Antibody variants against a bacterial DUF4926 protein

The target was a bacterial DUF4926 domain-containing protein, and the sequence used may represent just one domain of it. The site lay across several strands and adjoining loops, where aromatic and aliphatic side chains were interspersed with acidic ones.

Target sequence: MINQYDVVESLIDIPKENLYIGDKGTVVEDFDDNYCMVEFLQENSSIPKTVDPVPIMHKKNLKVVWKHNIKAIPK

Starting antibody Fv: VH: EVQLVESGGGLVQPGGSLRLSCAASGFIFSQNLMNWVRQAPGKGLEWVGQIRAKPLNYTTHYAESVKGRFTISRDDSKNSLYLQMNSLKTEDTAVYYCARLTVLNKNKESYWGQGTTVTVSS VL: DIVMTQTPLSLSVTPGQPASISCKSSQSLLVNERFNLLNWVLQKPGQSPQRLIYEGSKRSSGVPDRFSGSGSGTDFTLKISRVEAEDVGVYYCMQSLRLYTFGQGTKLEIK

Structure prediction before any mutation:
């Protein structure tokens, strides 16, 4: 299960976005059970590597490489 | 209830600087992306910029019209968002809104503050 | 840059009658053949903006069902089935695909 602020790895290529298998990004926003926005940055930089700075990715095309540990806090 | 309260607006001359603040309550501020949106007198809404949360290293994004002159920051311990405006121009005259703009979330709504007025005039 | 164009820019409606506002984007807002990243925002006189519609057609919490959004890709429509006095204000479409861009706004008035 992929949630906000998890670090993920792309399982697909999207050449027109300059995104390739193995590229790592951080989940910026969690849409629903299937989709999220992911920010892929240039190495050691705050500059996006993708044409869309925060492409929307289907979660099936992502692998979690690090879980952001958020404790339950009331709204 | 969610509240976003902007402050720091006022009259400033062209070329001057001004710092806006936004106090947030009623949601977990530190976990949310935050935005500034402005509205010039008699004009439509214009997105100004966004600041990310700590897991995204507080990175920022700006509209081209303000890039290089405006800086967004936040202080999660004070639930506060800031907009530093430098090299102000008359076209920066506007009401400035602090906003939580969400694309989609089952349990998150978009919220806007009441705005603070910035007037850039000789 | 994604340009958002609204028509009309001004609309005067008799109470109880329908209203329709069009929004056109310079690029498709449809993602994964499923999500239209188009929002409708209302700014009532003297008030801050509030979101009415997200994903092109989903109403935000507390928004009356007389408001409906439709369309896909580049062409979107907001409809109010029966305009009420409280609906007066400026309506904006806003794309949320690449950060945010607003349309010019449509001022709705009661005649």
């Amino acid at each position: 299960m992929i949630n906000q602020y998890d670090v993920v790895e792309s399982l697909i290529d999207i050449p027109k976005e300059n995104l390739y298998i193995g590229d790592k990004g951080t989940v910026v926003e969690d849409f629903d059970d299937n989709y999220c926005m992911v920010e892929f940055l240039q190495e050691n930089s705050s500059i996006p590597k993708t044409v869309d700075p925060v492409p929307i990715m289907h979660k099936k095309n992502l692998k979690v490489v690090w879980k952001h540990n958020i404790k339950a806090i009331p709204k | 209830e969610v509240q976003l309260v902007e402050s720091g607006g006022g009259l400033v001359q062209p070329g001057g600087s001004l710092r806006l603040s936004c106090a947030a309550s009623g949601f977990i501020f530190s976990q949310n992306l935050m935005n500034w949106v402005r509205q010039a007198p008699g004009k439509g809404l214009e997105w100004v910029g966004q600041i990310r949360a700590k897991p995204l290293n507080y990175t920022t994004h700006y509209a081209e019209s303000v890039k290089g002159r405006f800086t967004i920051s936040r202080d999660d311990s004070k639930n506060s968002l800031y907009l530093q405006m430098n090299s102000l121009k008359t076209e920066d005259t506007a009401v400035y809104y602090c906003a939580r703009l969400t694309v989609l979330n089952k349990n998150k709504e978009s919220y806007w503050g009441q705005g603070t007025t910035v007037t850039v005039s000789s | 840059d994604i340009v958002m164009t609204q028509t009309p820019l001004s609309l005067s409606v008799t109470p109880g009658q329908p209203a329709s506002i069009s929004c056109k984007s310079s690029q498709s807002l449809l993602v994964n053949e499923r999500f239209n990243l188009l929002n409708w925002v209302l700014q009532k006189p003297g008030q801050s903006p509030q979101r009415l519609i997200y994903e092109g057609s989903k109403r935000s919490s507390g928004v009356p069902d007389r408001f409906s959004g439709s369309g896909s890709g580049t062409d979107f429509t907001l409809k109010i089935s029966r305009v009420e006095a409280e609906d007066v204000g400026v309506y904006y479409c806003m794309q949320s695909l690449r950060l945010y861009t607003f349309g010019q706004g449509t001022k709705l008035e009661i005649k």

All structures and binding effects described here were model predictions, and experiments might show something different. Antibody residues are marked HC for the heavy chain or LC for the light chain, and are numbered sequentially along each chain. Each candidate was made from, and compared with, the best design so far, called the incumbent.

If alanine was introduced in place of HC Asn32, together with glutamine in place of HC Leu56, the predicted verdict for binding was impairment. HC Asn32, in CDR-H1, had only grazed target Tyr5, whereas HC Leu56, in CDR-H2, had rested against target Tyr5, Thr26 and Val28. A polar amide may have suited that largely nonpolar patch poorly, but the candidate could not be placed reliably on the target, and neither replacement was tested alone.

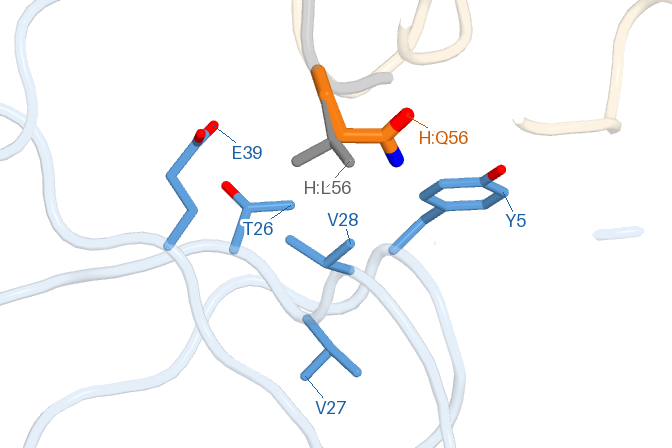
Glutamine (orange) in place of HC Leu56 (gray), overlaid on the earlier design's pose, with target Tyr5, Thr26 and Val28 in blue. Each close-up shows one of several predicted models, with close polar atoms joined by dashes; the text counts only contacts that most of the models share.

Where glutamate stood in place of HC Gln31, predicted affinity climbed. This CDR-H1 residue kept its backbone hydrogen bond to target Tyr5 and added a hydrogen bond to target His68, while LC Phe35 gained contact with target Phe31. Glutamate is nearly the same shape as glutamine, so its negative charge was the likely advantage. The candidate became the incumbent.

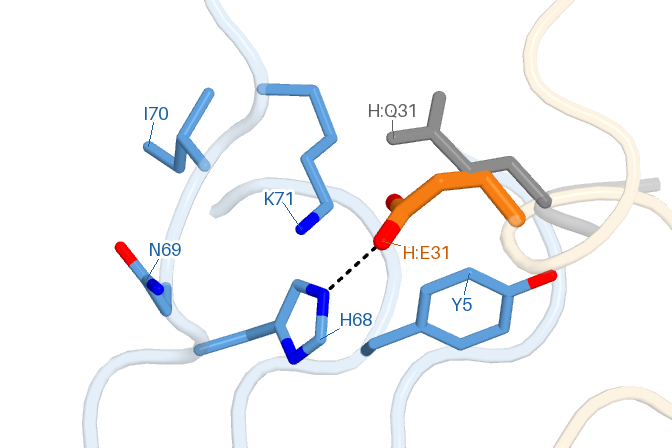
Glutamate in place of HC Gln31, with target Tyr5, His68 and Lys71.

The variant with glycine in place of HC Asn105 had predicted binding on par with the incumbent's. Neither residue at this CDR-H3 position touched the target consistently, which probably made the side chain dispensable. A salt bridge between LC Arg98 and target Asp52 disappeared without evident cost. The incumbent stayed.

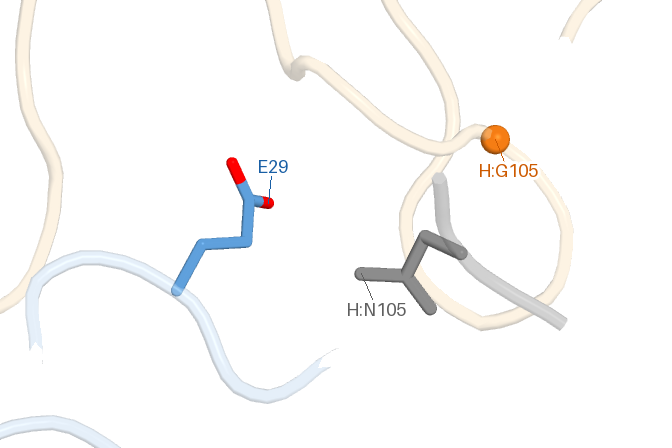
Glycine in place of HC Asn105, with target Glu29.

For tryptophan in place of HC Leu33, the computed consequence was that binding held. The leucine, in CDR-H1, had only brushed target Tyr5 and Val28; tryptophan formed a hydrogen bond to the former and lay against the latter. The added contacts brought no clear benefit, and the replacement was not kept.

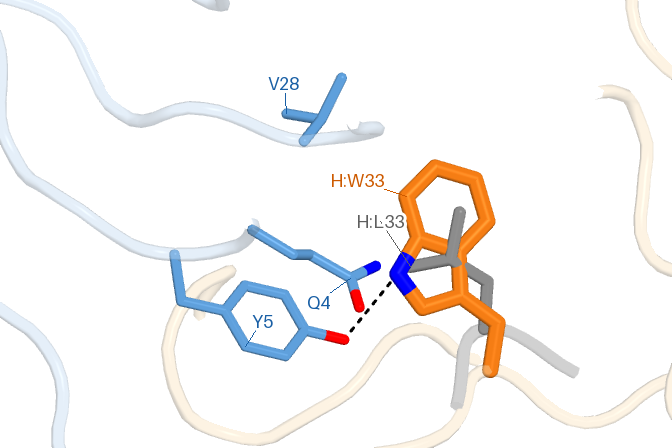
Tryptophan in place of HC Leu33, with target Gln4, Tyr5 and Val28.

If leucine was put in place of LC Asn32, the prediction was no appreciable change in binding. In CDR-L1, leucine settled against target Tyr35 and Ile56, which asparagine had scarcely reached. Here too, more contact did not make a better design, and asparagine remained.

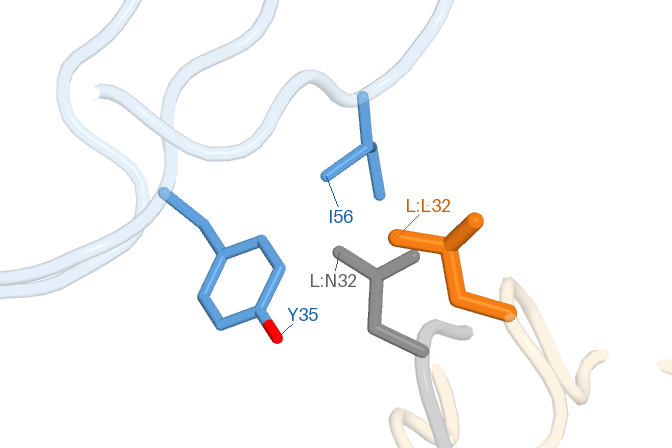
Leucine in place of LC Asn32, with target Tyr35 and Ile56.

Where isoleucine stood in place of HC Arg52 and histidine in place of LC Phe35, modelled affinity fell steeply. The arginine, in CDR-H2, had formed a salt bridge with target Glu39, and the phenylalanine, in CDR-L1, had lain against target Phe31 and Tyr35. Isoleucine cannot pair with a carboxylate, and histidine is smaller and more polar than phenylalanine. Either could have contributed, but no trustworthy arrangement of the complex emerged. Both were discarded.

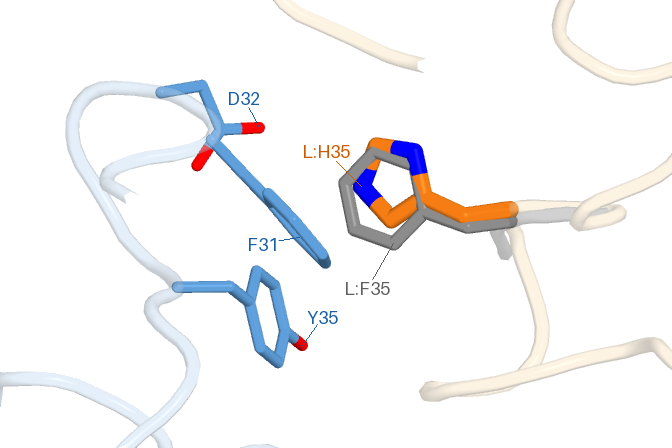
Histidine in place of LC Phe35, overlaid on the earlier design's pose, with target Phe31, Asp32 and Tyr35.

The candidate carrying serine in place of HC Leu104 was predicted to bind far more strongly than the incumbent. Serine preserved the leucine's contact with target Phe31, and both it and neighbouring HC Val103 gained backbone hydrogen bonds to target Glu29. The smaller side chain probably allowed the CDR-H3 main chain to approach the target strand more closely. This candidate became the incumbent.

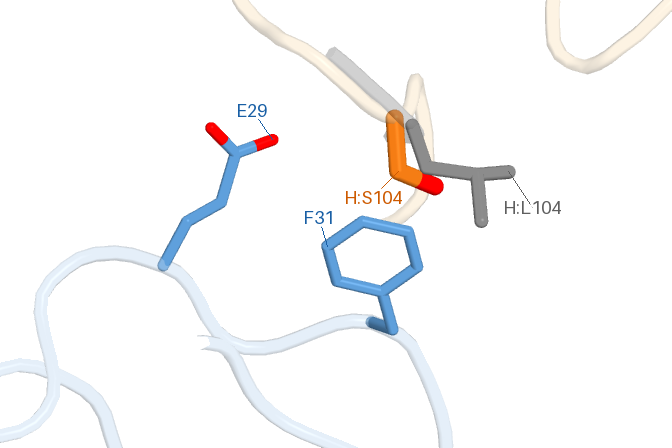
Serine in place of HC Leu104, with target Glu29 and Phe31.

For glycine in place of HC Leu33, combined with serine in place of LC Val31, the result was that predicted binding improved greatly. In the incumbent, the leucine had leaned on target Tyr5, which glycine hardly touched. The serine, in CDR-L1, met target Ile56 as valine had, and HC Glu31 lost contact with target Ile70. These contacts did not explain the gain, and neither replacement could be credited alone. Both were carried forward.

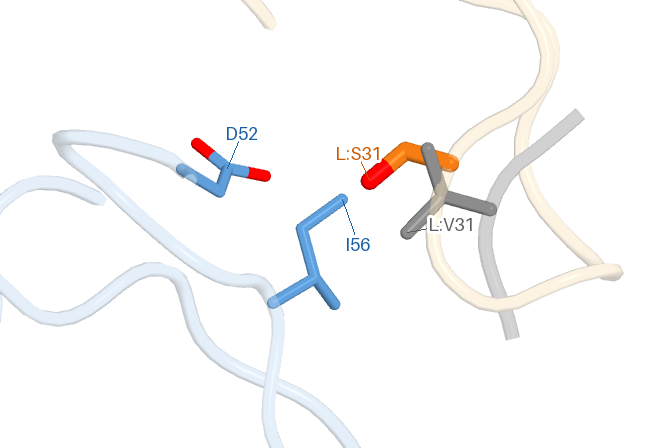
Serine in place of LC Val31, with target Asp52 and Ile56.

If threonine was introduced in place of HC Ile28, the expected verdict for binding was essentially no change. The isoleucine, in CDR-H1, had lain along target Lys71, Ala72 and Ile73, while threonine only skimmed target Ile73 and Pro74. Packing against this terminal stretch apparently contributed little. The incumbent was retained.

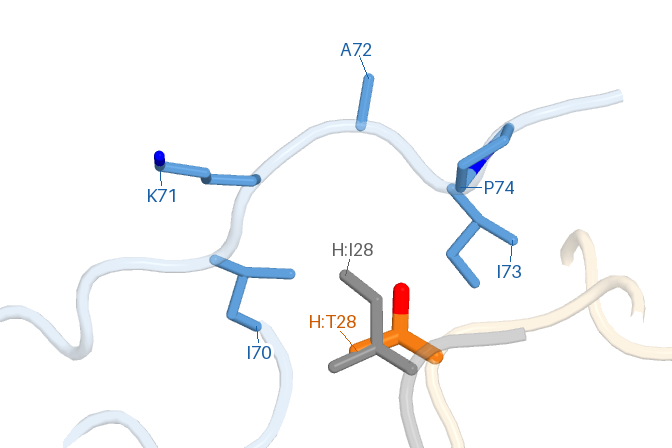
Threonine in place of HC Ile28, with target Lys71, Ala72, Ile73 and Pro74.

Where glutamate stood in place of LC Phe35, computed affinity slipped. The ring's contacts with target Phe31, Tyr35 and Ile56 gave way to a negative charge close to target Asp32. The CDR-H3 backbone hydrogen bonds to target Glu29 also vanished, as did contact between LC Glu55 and target Phe31. Lost packing and charge repulsion plausibly unsettled both chains, and phenylalanine was kept.

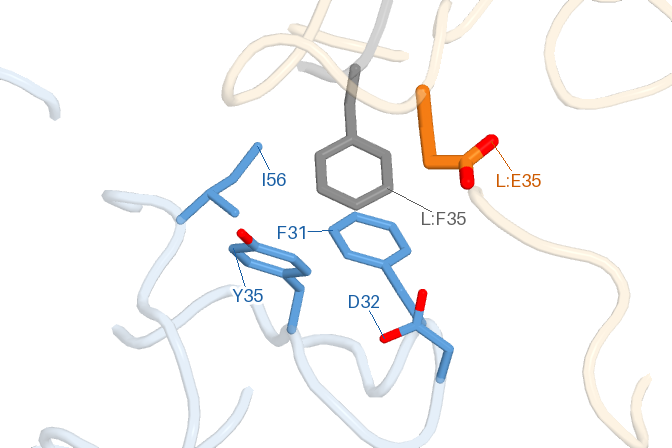
Glutamate in place of LC Phe35, with target Phe31, Asp32, Tyr35 and Ile56.

The variant with lysine in place of HC Glu31 and tryptophan in place of LC Phe35 had weaker predicted binding than the incumbent. Lysine kept the backbone hydrogen bond to target Tyr5 but lost the interactions with target His68, touching target Ile70 instead. Tryptophan kept the phenylalanine's partners, although LC Ser31 and LC Asn32 no longer packed against target Ile56. New contacts elsewhere, including a hydrogen bond from HC Ser104 to the backbone of target Phe31, did not compensate. The charge reversal, the bulkier ring or both may have been responsible, and neither was adopted.

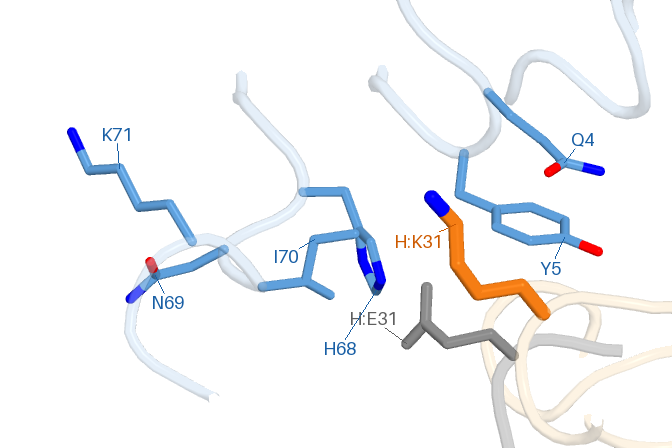
Lysine in place of HC Glu31, with target Tyr5, His68, Ile70 and Lys71.

For proline in place of HC Ile28, the prediction was that binding held. Proline gave up the contacts with target Lys71, Ala72 and Ile73 and found no lasting alternative. Like threonine, it suggested that this edge of the interface bore little load. Isoleucine stayed.

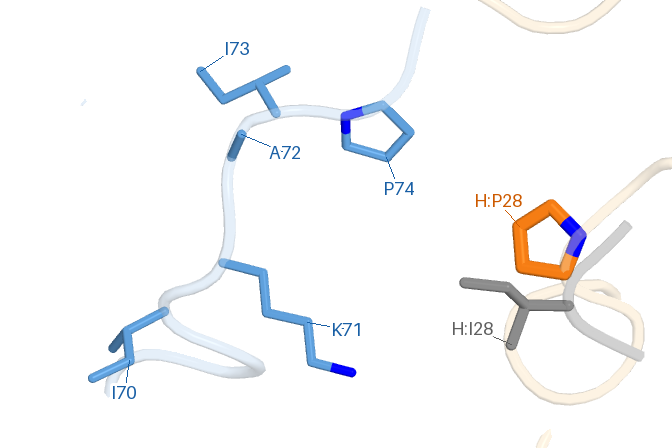
Proline in place of HC Ile28, with target Lys71, Ala72 and Ile73.

If aspartate was put in place of HC Glu31, modelled binding was about the same. The shorter acid retained the backbone hydrogen bond to target Tyr5 but no longer engaged target His68. Negative charge may therefore have mattered more than that particular side-chain hydrogen bond, a reading consistent with the glutamine and lysine variants. Glutamate remained.

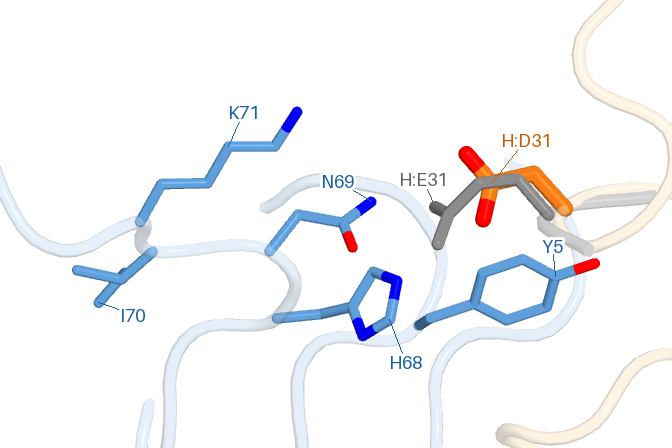
Aspartate in place of HC Glu31, with target Tyr5, His68 and Lys71.

Where histidine stood in place of HC Arg52 and phenylalanine in place of LC Asn32, predicted affinity dropped sharply. Histidine lost the salt bridge to target Glu39 and made no persistent contact. Phenylalanine still met target Tyr35 and Ile56, but lacked the hydrogen bond that asparagine by now made to the backbone of target Ile56. Both candidates lacking the arginine had fared very poorly, which implicated its salt bridge, although each carried a second replacement. The incumbent stood.

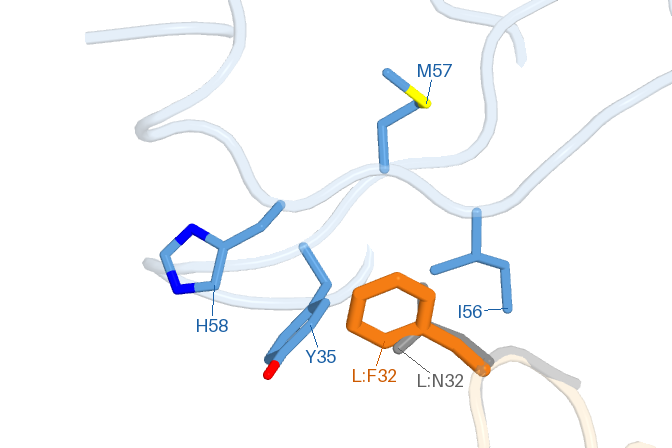
Phenylalanine in place of LC Asn32, with target Tyr35, Ile56 and Met57.

The candidate with aspartate in place of HC Gly33 and valine in place of LC Phe35 was expected to bind far more weakly than the incumbent. Aspartate, like glycine, scarcely reached target Tyr5. Valine kept contact with target Ile56 but not with target Phe31 or Tyr35. The CDR-H3 backbone bonds to target Glu29 and the LC Glu55 contact with target Phe31 were again lost. The resemblance to the glutamate variant at LC position 35 pointed to the missing ring, though a cost from aspartate could not be excluded. Neither replacement was kept.

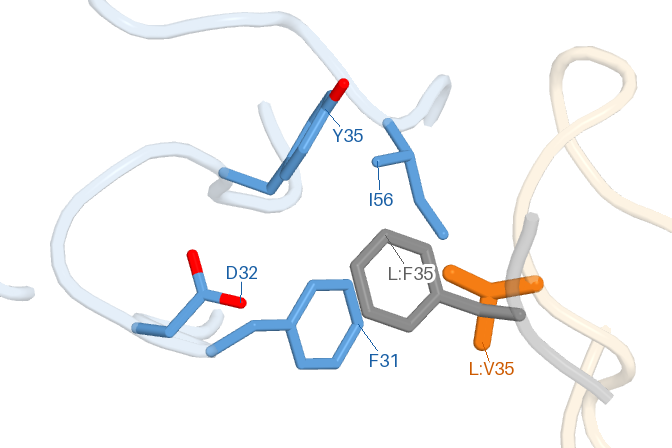
Valine in place of LC Phe35, with target Phe31, Tyr35 and Ile56.

The best design of the series thus differed from the start by HC Glu31, HC Gly33, HC Ser104 and LC Ser31, and its predicted binding was far better.

Final design: VH: EVQLVESGGGLVQPGGSLRLSCAASGFIFSENGMNWVRQAPGKGLEWVGQIRAKPLNYTTHYAESVKGRFTISRDDSKNSLYLQMNSLKTEDTAVYYCARLTVSNKNKESYWGQGTTVTVSS VL: DIVMTQTPLSLSVTPGQPASISCKSSQSLLSNERFNLLNWVLQKPGQSPQRLIYEGSKRSSGVPDRFSGSGSGTDFTLKISRVEAEDVGVYYCMQSLRLYTFGQGTKLEIK

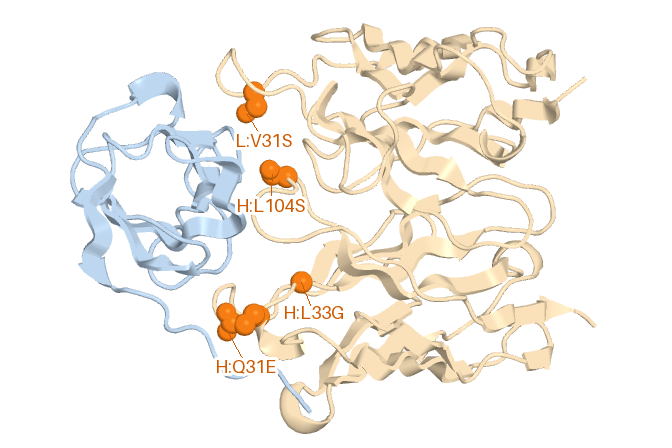
The whole final complex, with the target pale blue, the antibody pale orange and the side chains that differ from the start as orange spheres.

Against this target, the predictions favored phenylalanine at LC position 35, set against target Phe31, Tyr35 and Ile56, and a small residue such as serine at HC position 104, with the CDR-H3 backbone bonded to target Glu29. They also favored an acid at HC position 31 and, as a pair, glycine at HC position 33 and serine at LC position 31. On the less direct evidence of double replacements, they supported keeping HC Arg52 opposite target Glu39 and the nonpolar HC Leu56 against target Tyr5, Thr26 and Val28. HC positions 28 and 105 tolerated the replacements tried. The changes to avoid, by these predictions, were an acid at LC position 35, leucine's bulk at HC position 104 and, probably, removing the ring of LC Phe35 or the long, positively charged side chain of HC Arg52.